Nanobody design against Haloferax glutaredoxin

Target, glutaredoxin from Haloferax: MADEQPAITLYRLQACPFCERVVRTLDEQGLAYQSRFVEPMHSDRNVVKRVSGKRSVPAIVDDNTGVTMSESANIVDYLEHTYGEGA

Starting nanobody, numbered sequentially along the chain like the target: QVQLVESGGGLVQPGGSLRLSCAASGFTDYILSMGWYRQAPGKQRELVARFYFYYGTDYADSVKGRFTISGDNAKNTVYLQMNSLKPEDTAVYYCNAGEYTEHYDEPGPQYWGQGTQVTVSS

In silico complex, binder last:
């Protein structure tokens, strides 16, 4: 079945300031993405652990580039260097 | 400095009601959840109810249908409405808050209040 979902996936918690920093950058860059909300209990965050190696969020998967990374500052830098003006 | 301020404990008769509140202040990051634990003399501390801001609630089986936890996200405050109280609900009730930070791959820090006594006796 063809997958029409955006190439960028953001693993996140609701109302998390670190995650919202990444959302602002995605919005400013005009990038399509989908959010995947993780379980609030740390031990239950198995999907993001499998994908990124950590249960922390935010974590991004960019299928355009093959990049997976965690930490909001790293993700913002990545998005700005990859998609930002002058990239 | 994170501080949790509990109030609302006291002495009531069986079948009575009490409302506990707990306000959290002094965080540097994001409070993910708040809740109540209780400990009777000679017993281990047990979860009573937990409120995950934006997600939902969790209750011990022994209090389901009698206790209701709710939260005020703007005030970092939770309330525990305790109805149909029984002598076995007698315990010190402790507020707990769980913080989230992206900087560790581990459960976030937890903070505890000093406790408030609830006594149910005739």
């Amino acid at each position: 079945m063809a997958d029409e979902q955006p190439a960028i996936t953001l693993y996140r918690l609701q109302a998390c300031p670190f995650c919202e920093r990444v959302v602002r950058t995605l919005d400013e860059q005009g990038l399509a993405y989908q959010s995947r909300f993780v379980e609030p209990m740390h031990s239950d965050r198995n999907v993001v652990k499998r994908v990124s190696g950590k249960r922390s969020v935010p974590a991004i998967v960019d299928d355009n580039t093959g990049v997976t990374m965690s930490e909001s500052a790293n993700i913002v830098d990545y998005l700005e260097h990859t998609y930002g003006e002058g990239a | 400095q994170v501080q949790l301020v509990e109030s609302g404990g006291g002495l009531v008769q069986p079948g009575g009601s009490l409302r506990l509140s707990c306000a959290a202040s002094g965080f540097t990051d994001y409070i993910l959840s708040m809740g109540w634990y209780r400990q009777a003399p000679g017993k281990q501390r047990e979860l009573v109810a937990r409120f995950y801001f934006y997600y939902g609630t969790d209750y011990a089986d022994s209090v389901k249908g009698r206790f209701t936890i709710s939260g005020d996200n703007a005030k970092n405050t939770v309330y525990l409405q305790m109805n149909s109280l029984k002598p076995e609900d007698t315990a010190v009730y402790y507020c707990n808050a769980g913080e989230y930070t992206e900087h560790y791959d581990e459960p976030g820090p937890q903070y505890w209040g000093q406790g408030t006594q609830v006594t149910v006796s005739s």

All structures and effects on binding described here were predicted by computer, not measured at the bench.

Trial 1 made D29M+Y30N+Y52R in the starting design, at two CDR1 positions and one in CDR2. The starting design had no reliable placement on the target, so the old residues had no known partners. Honestly, the mutant looked like a step backward in the prediction. It could not be placed reliably either, which left no contacts to explain the result. The starting sequence remained the working design.

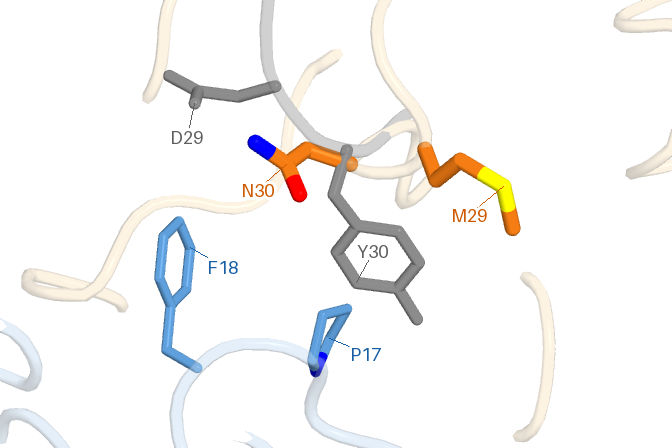
Y30N and D29M near target P17 and F18, with the old binder laid onto the new pose; old side chains are gray, new ones orange and target residues blue. Dashes in these pictures mark polar contacts in a single prediction; only those that persist from model to model count as bonds in the text.

Trial 2 made Y30W alone, again replacing a CDR1 tyrosine with no known partners. Edited this way, the binder was predicted to bind more strongly. It now had a well-defined pose, with W30 lying against target L13, A15, C16 and P17. The broad indole ring probably covered this mostly nonpolar patch better than tyrosine could. Y30W entered the working design.

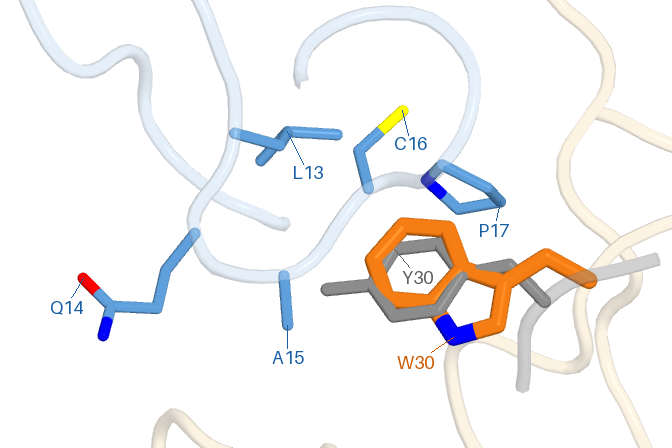
Y30W beside target L13, Q14, A15, C16 and P17.

Trial 3 made D29S+Y54S. In CDR1, D29 had rested against target F18, and in CDR2, Y54 had rested against target A15. The computed call on binding was an improvement over the working design. S29 only grazed F18, while S54 met target L13. The neighboring binder residue Y55 lost its packing against target L13 and Q14 and its hydrogen bond to the Q14 backbone. Removing a charge from beside a phenyl ring may have helped, as may a smaller residue in CDR2, but this trial could not separate the two. Both replacements were kept.

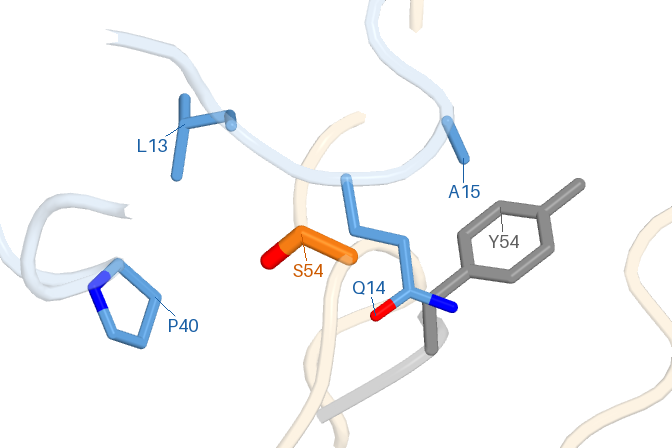
Y54S beside target L13, Q14, A15 and P40.

Trial 4 made Y100W in CDR3. The tyrosine had touched target C16 and F18 and hydrogen-bonded to the backbone of target V57. If tested, the variant was expected to come out far behind the working design. W100 kept F18 and lay against target S56 and V57, but lost C16 and the hydrogen bond. The larger ring probably could not seat itself where the tyrosine had. Y100 stayed.

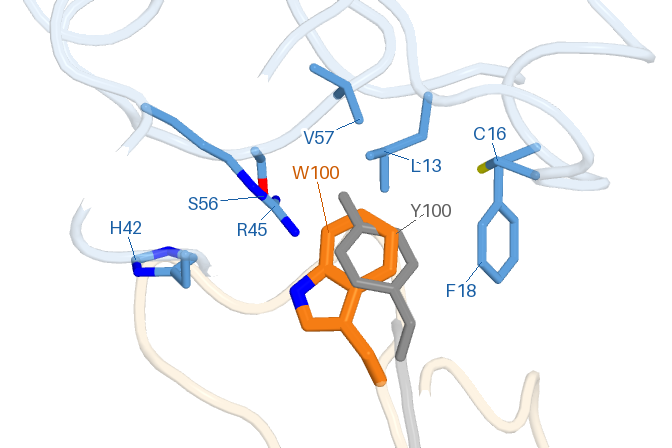
Y100W among target L13, C16, F18, H42, R45, S56 and V57.

Trial 5 made W30R+S54H+D105H. W30 had covered the target's L13 to P17 patch, and S54 had touched target L13. In CDR3, D105 had formed a salt bridge with target K49, packed against target K54 and hydrogen-bonded to the backbone of target R55. The variant lost a great deal of predicted affinity, and its pose became uncertain. Putting a charge on a nonpolar patch and removing an acid from beside lysines were both plausible causes, though no single replacement could be blamed. None was kept.

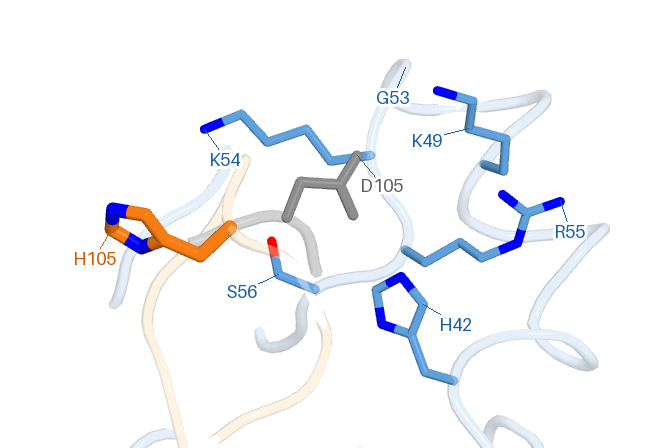
D105H near target H42, K49, G53, K54, R55 and S56, with the variant laid onto the earlier design's pose.

Trial 6 made W30Y+E102S. W30 had lain on its nonpolar patch, while E102 in CDR3 had rested against target F18, P58, E71 and S72, hydrogen-bonding to both the side chain and backbone of S72. In the model, this mutant looked like a long step backward. No dependable pose remained. Tyrosine at position 30 had already gone with an uncertain pose, and serine was probably too short to reach S72 as glutamate had, so either could have contributed. Both were dropped.

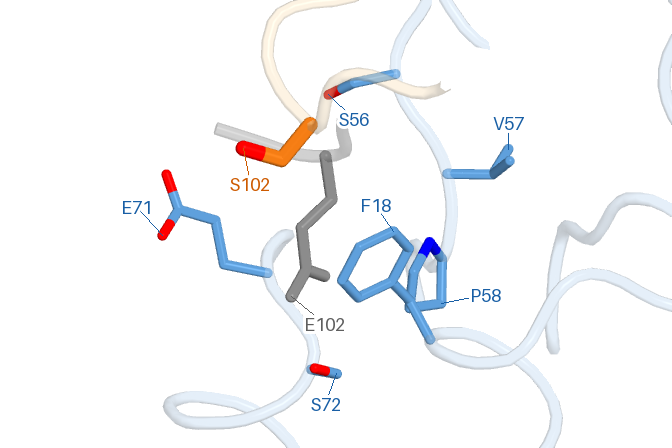
E102S near target F18, S56, V57, P58, E71 and S72, with the variant laid onto the earlier design's pose.

Trial 7 made S54Y, returning the original tyrosine in place of the serine that touched target L13. With this replacement, the binder was predicted to bind less strongly. Y54 went back to target A15, and binder Y55 recovered its contacts with target L13 and Q14, including the backbone hydrogen bond. The added contacts did not explain the decline, but the reversal showed that Y54S was favorable in its own right. S54 stayed.

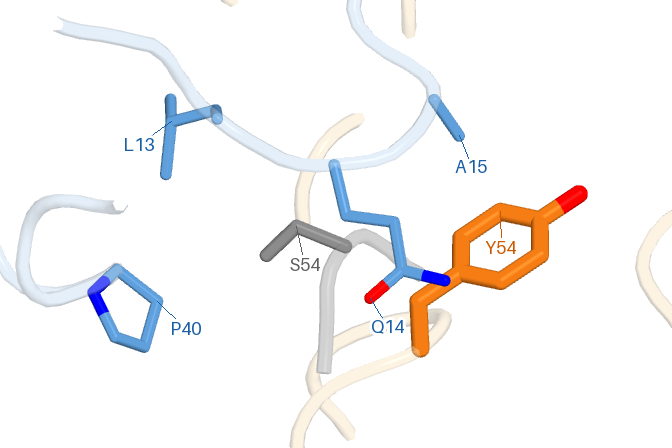
S54Y beside target L13, Q14, A15 and P40.

Trial 8 made S33Y in CDR1, where the serine had no consistent contact with the target. Binding was computed to improve relative to the working design. Y33 reached target M41, and binder R50 now met M41 too. Binder Y100 added packing against target L13 and V57, while binder E102 lost target P58. Methionine sulfur sits well against aromatic rings, and the tyrosine probably filled space that serine had left open. S33Y was carried forward.

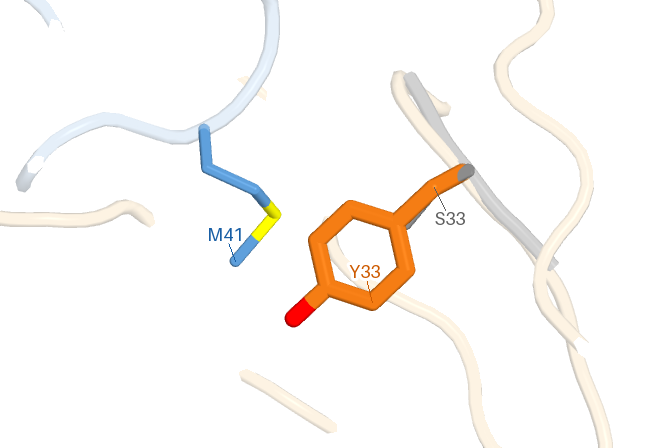
S33Y beside target M41.

Trial 9 made E102I. The glutamate had lain against target F18, E71 and S72 and hydrogen-bonded to S72, while its own backbone bonded to target S56. In a test, the variant would be expected to fall far behind the working design. The model no longer settled on a pose. An isoleucine side chain cannot form hydrogen bonds, so the polar link to S72 was the likely loss, this time with no other replacement involved. E102 stayed.

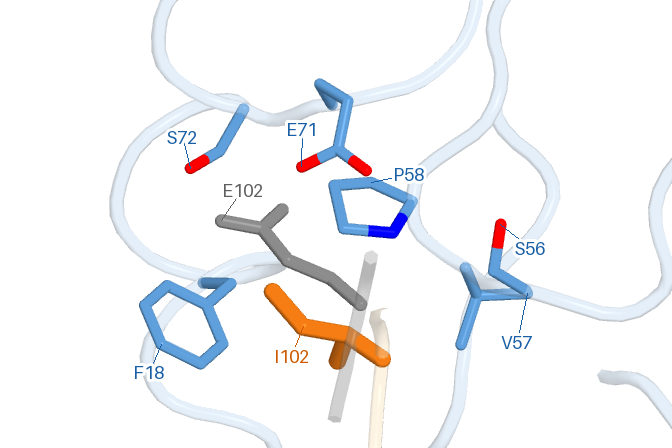
E102I near target F18, S56, V57, P58, E71 and S72.

Trial 10 made Y55K in CDR2, where the tyrosine had only brushed target Q14 and P40. The variant roughly kept its predicted affinity. K55 just reached Q14, and binder E102 regained target P58 while losing its backbone bond to target S56. Position 55 seemed peripheral enough to accept very different chemistry. The working design kept Y55.

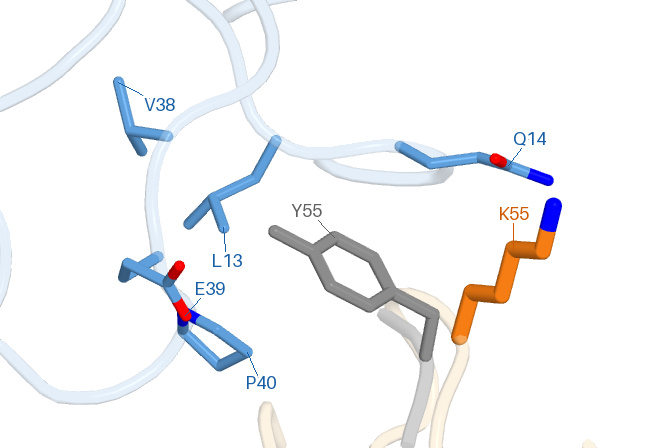
Y55K near target L13, Q14, V38, E39 and P40.

Trial 11 made L32Y in CDR1. The leucine had made glancing contact with target L13, P40 and R45. This mutant looked like a step backward in the computed comparison. Y32 lightly touched target P40, H42 and R45, but binder Y100 lost target C16 and binder D105 lost a hydrogen bond to target H42. The bulkier ring seemed to disturb CDR3 without gaining a firm hold of its own. L32 stayed.

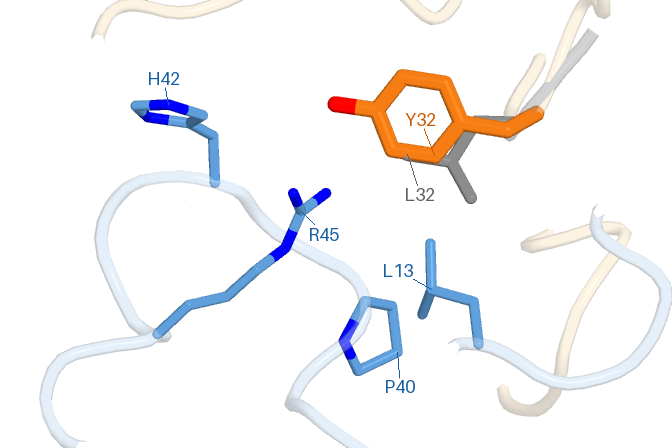
L32Y near target L13, P40, H42 and R45.

Trial 12 made W30Y+Y100W+H103S. W30 had covered the target's L13 to P17 patch. Y100 had touched target L13, C16, F18 and V57 and bonded to the V57 backbone, and H103 in CDR3 had hydrogen-bonded to target E71. So edited, the binder was predicted to bind far less strongly. It had no trustworthy pose. Earlier trials had already disfavored both Y30 and W100, so little could be concluded about H103S. All three were dropped.

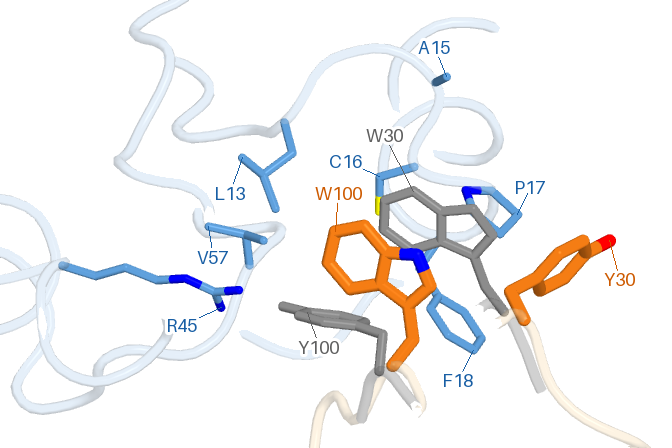
Y100W and W30Y near target L13, A15, C16, P17, F18, R45 and V57.

Trial 13 made F53N in CDR2, where the phenylalanine had only skimmed target A15. The predicted call was much weaker binding than the working design. N53 skimmed target Q14 and A15, and contacts shifted elsewhere. Binder R50 lost target M41, S54 lost target L13, and E102 traded its backbone bond to target S56 for contact with P58. Binder Y55 returned to target L13 and the Q14 backbone, as in trial 7. The ring may have supported the shape of the binder's loops, since its own slight contact could hardly account for so large a drop. F53 stayed.

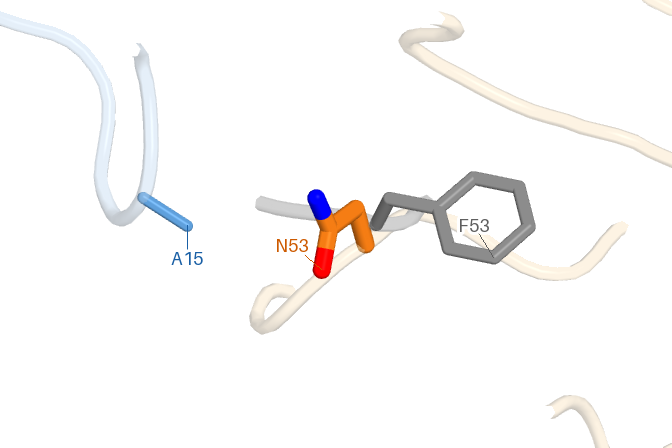
F53N beside target A15.

Trial 14 made G98E at the start of CDR3, where the glycine had no lasting contact with the target. If tested, the variant was predicted to come out ahead of the working design. E98 had no lasting contact either, so the interface offered no explanation. Replacing a flexible glycine may have steadied the loop. G98E joined the working design.

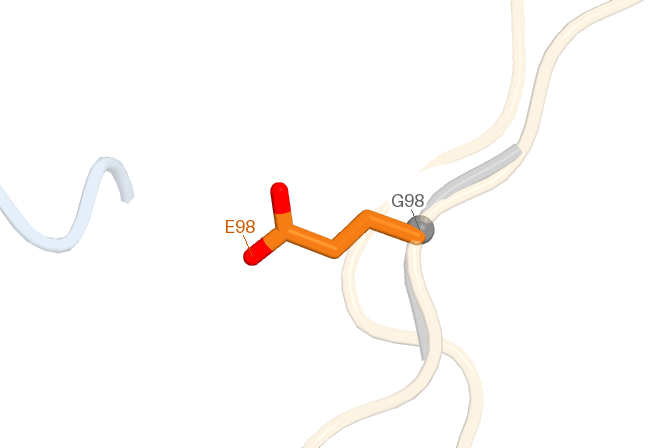
G98E, with no target residue close enough to be drawn.

Trial 15 made Y33N, replacing the CDR1 ring that lay against target M41. The variant lost affinity in the prediction. N33 made no steady contact, and binder R50 lost M41 as well. Like serine before it, asparagine was probably too small and polar to cover the methionine. Y33 stayed.

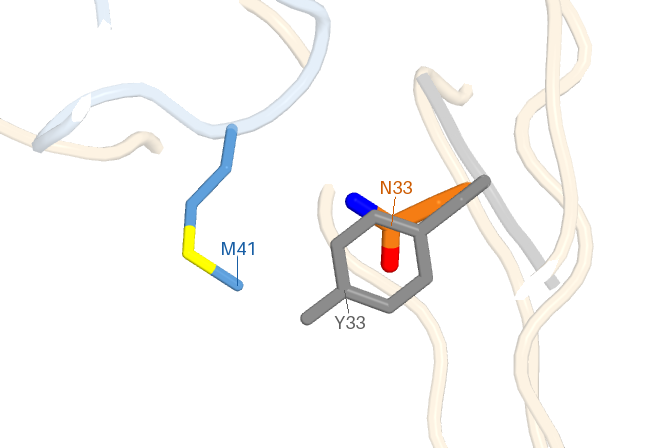
Y33N beside target M41.

Trial 16 made Y104R in CDR3, where the tyrosine had been in marginal contact with target S56. Honestly, the modelled mutant looked like a wash. R104 had the same marginal contact, suggesting that this side chain contributed little to the interface. The replacement was not kept.

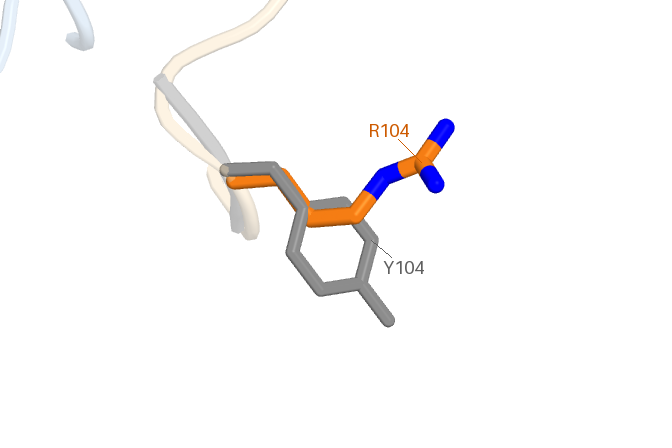
Y104R, with no target residue close enough to be drawn.

Trial 17 made Y100F+Y104N+E106S, all in CDR3. Y100 had packed against target L13, C16, F18 and V57 and bonded to the V57 backbone, while Y104 had grazed target S56 and E106 had grazed target H42. With these replacements, the binder was expected to bind more strongly. F100 kept the packing without the hydrogen bond, N104 lightly touched target E71, and the backbone of S106 hydrogen-bonded to H42. Binder L32 settled against target P40 and binder H103 against E71. Against those gains, binder D105 lost its salt bridge to target K49, and binder E102 lay close to the like charge of E71. No one replacement could take the credit, though the fit of the ring at position 100 appeared to matter more than its hydroxyl. All three were kept.

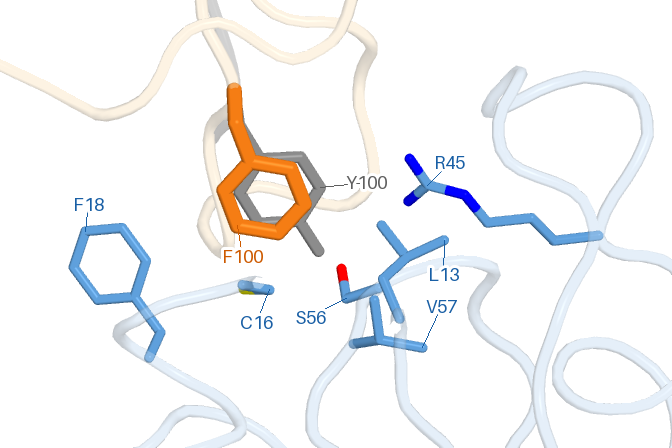
Y100F among target L13, C16, F18, R45, S56 and V57.

That working design was the best overall. It carried D29S+Y30W+S33Y+Y54S+G98E+Y100F+Y104N+E106S, had a confidently modelled interface, and was predicted to bind far better than the start.

Final nanobody: QVQLVESGGGLVQPGGSLRLSCAASGFTSWILYMGWYRQAPGKQRELVARFYFSYGTDYADSVKGRFTISGDNAKNTVYLQMNSLKPEDTAVYYCNAEEFTEHNDSPGPQYWGQGTQVTVSS

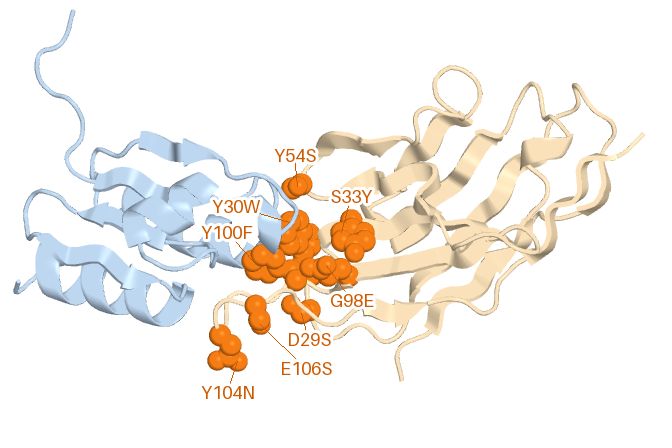
The whole final complex, with the target pale blue, the binder pale orange and the side chains that differ from the start as orange spheres.

The predictions favored aromatic cover for the target's nonpolar surface, with ring size matched to each site. Binder position 30 did best with tryptophan over target L13, A15, C16 and P17. Position 100 suited phenylalanine or tyrosine against target L13, C16, F18 and V57. Position 33 preferred tyrosine on target M41, which binder R50 and Y52 also touched.

On the polar side, the predictions favored glutamate at binder position 102, hydrogen-bonded to target S72, even with target E71 nearby. Binder H103 bonded to E71, D105 to target H42, R55 and S56, and the S106 backbone to H42, while P107 rested on H42, although none of these was varied alone. Away from the main contacts, the models preferred phenylalanine at binder position 53, serine at 54 and glutamate at 98, and they tolerated change at 55 and 104.

The choices the predictions disfavored were extra bulk at binder positions 32, 54 and 100, small polar residues at 33 and 53, a nonpolar side chain at 102, and giving up the tryptophan at 30.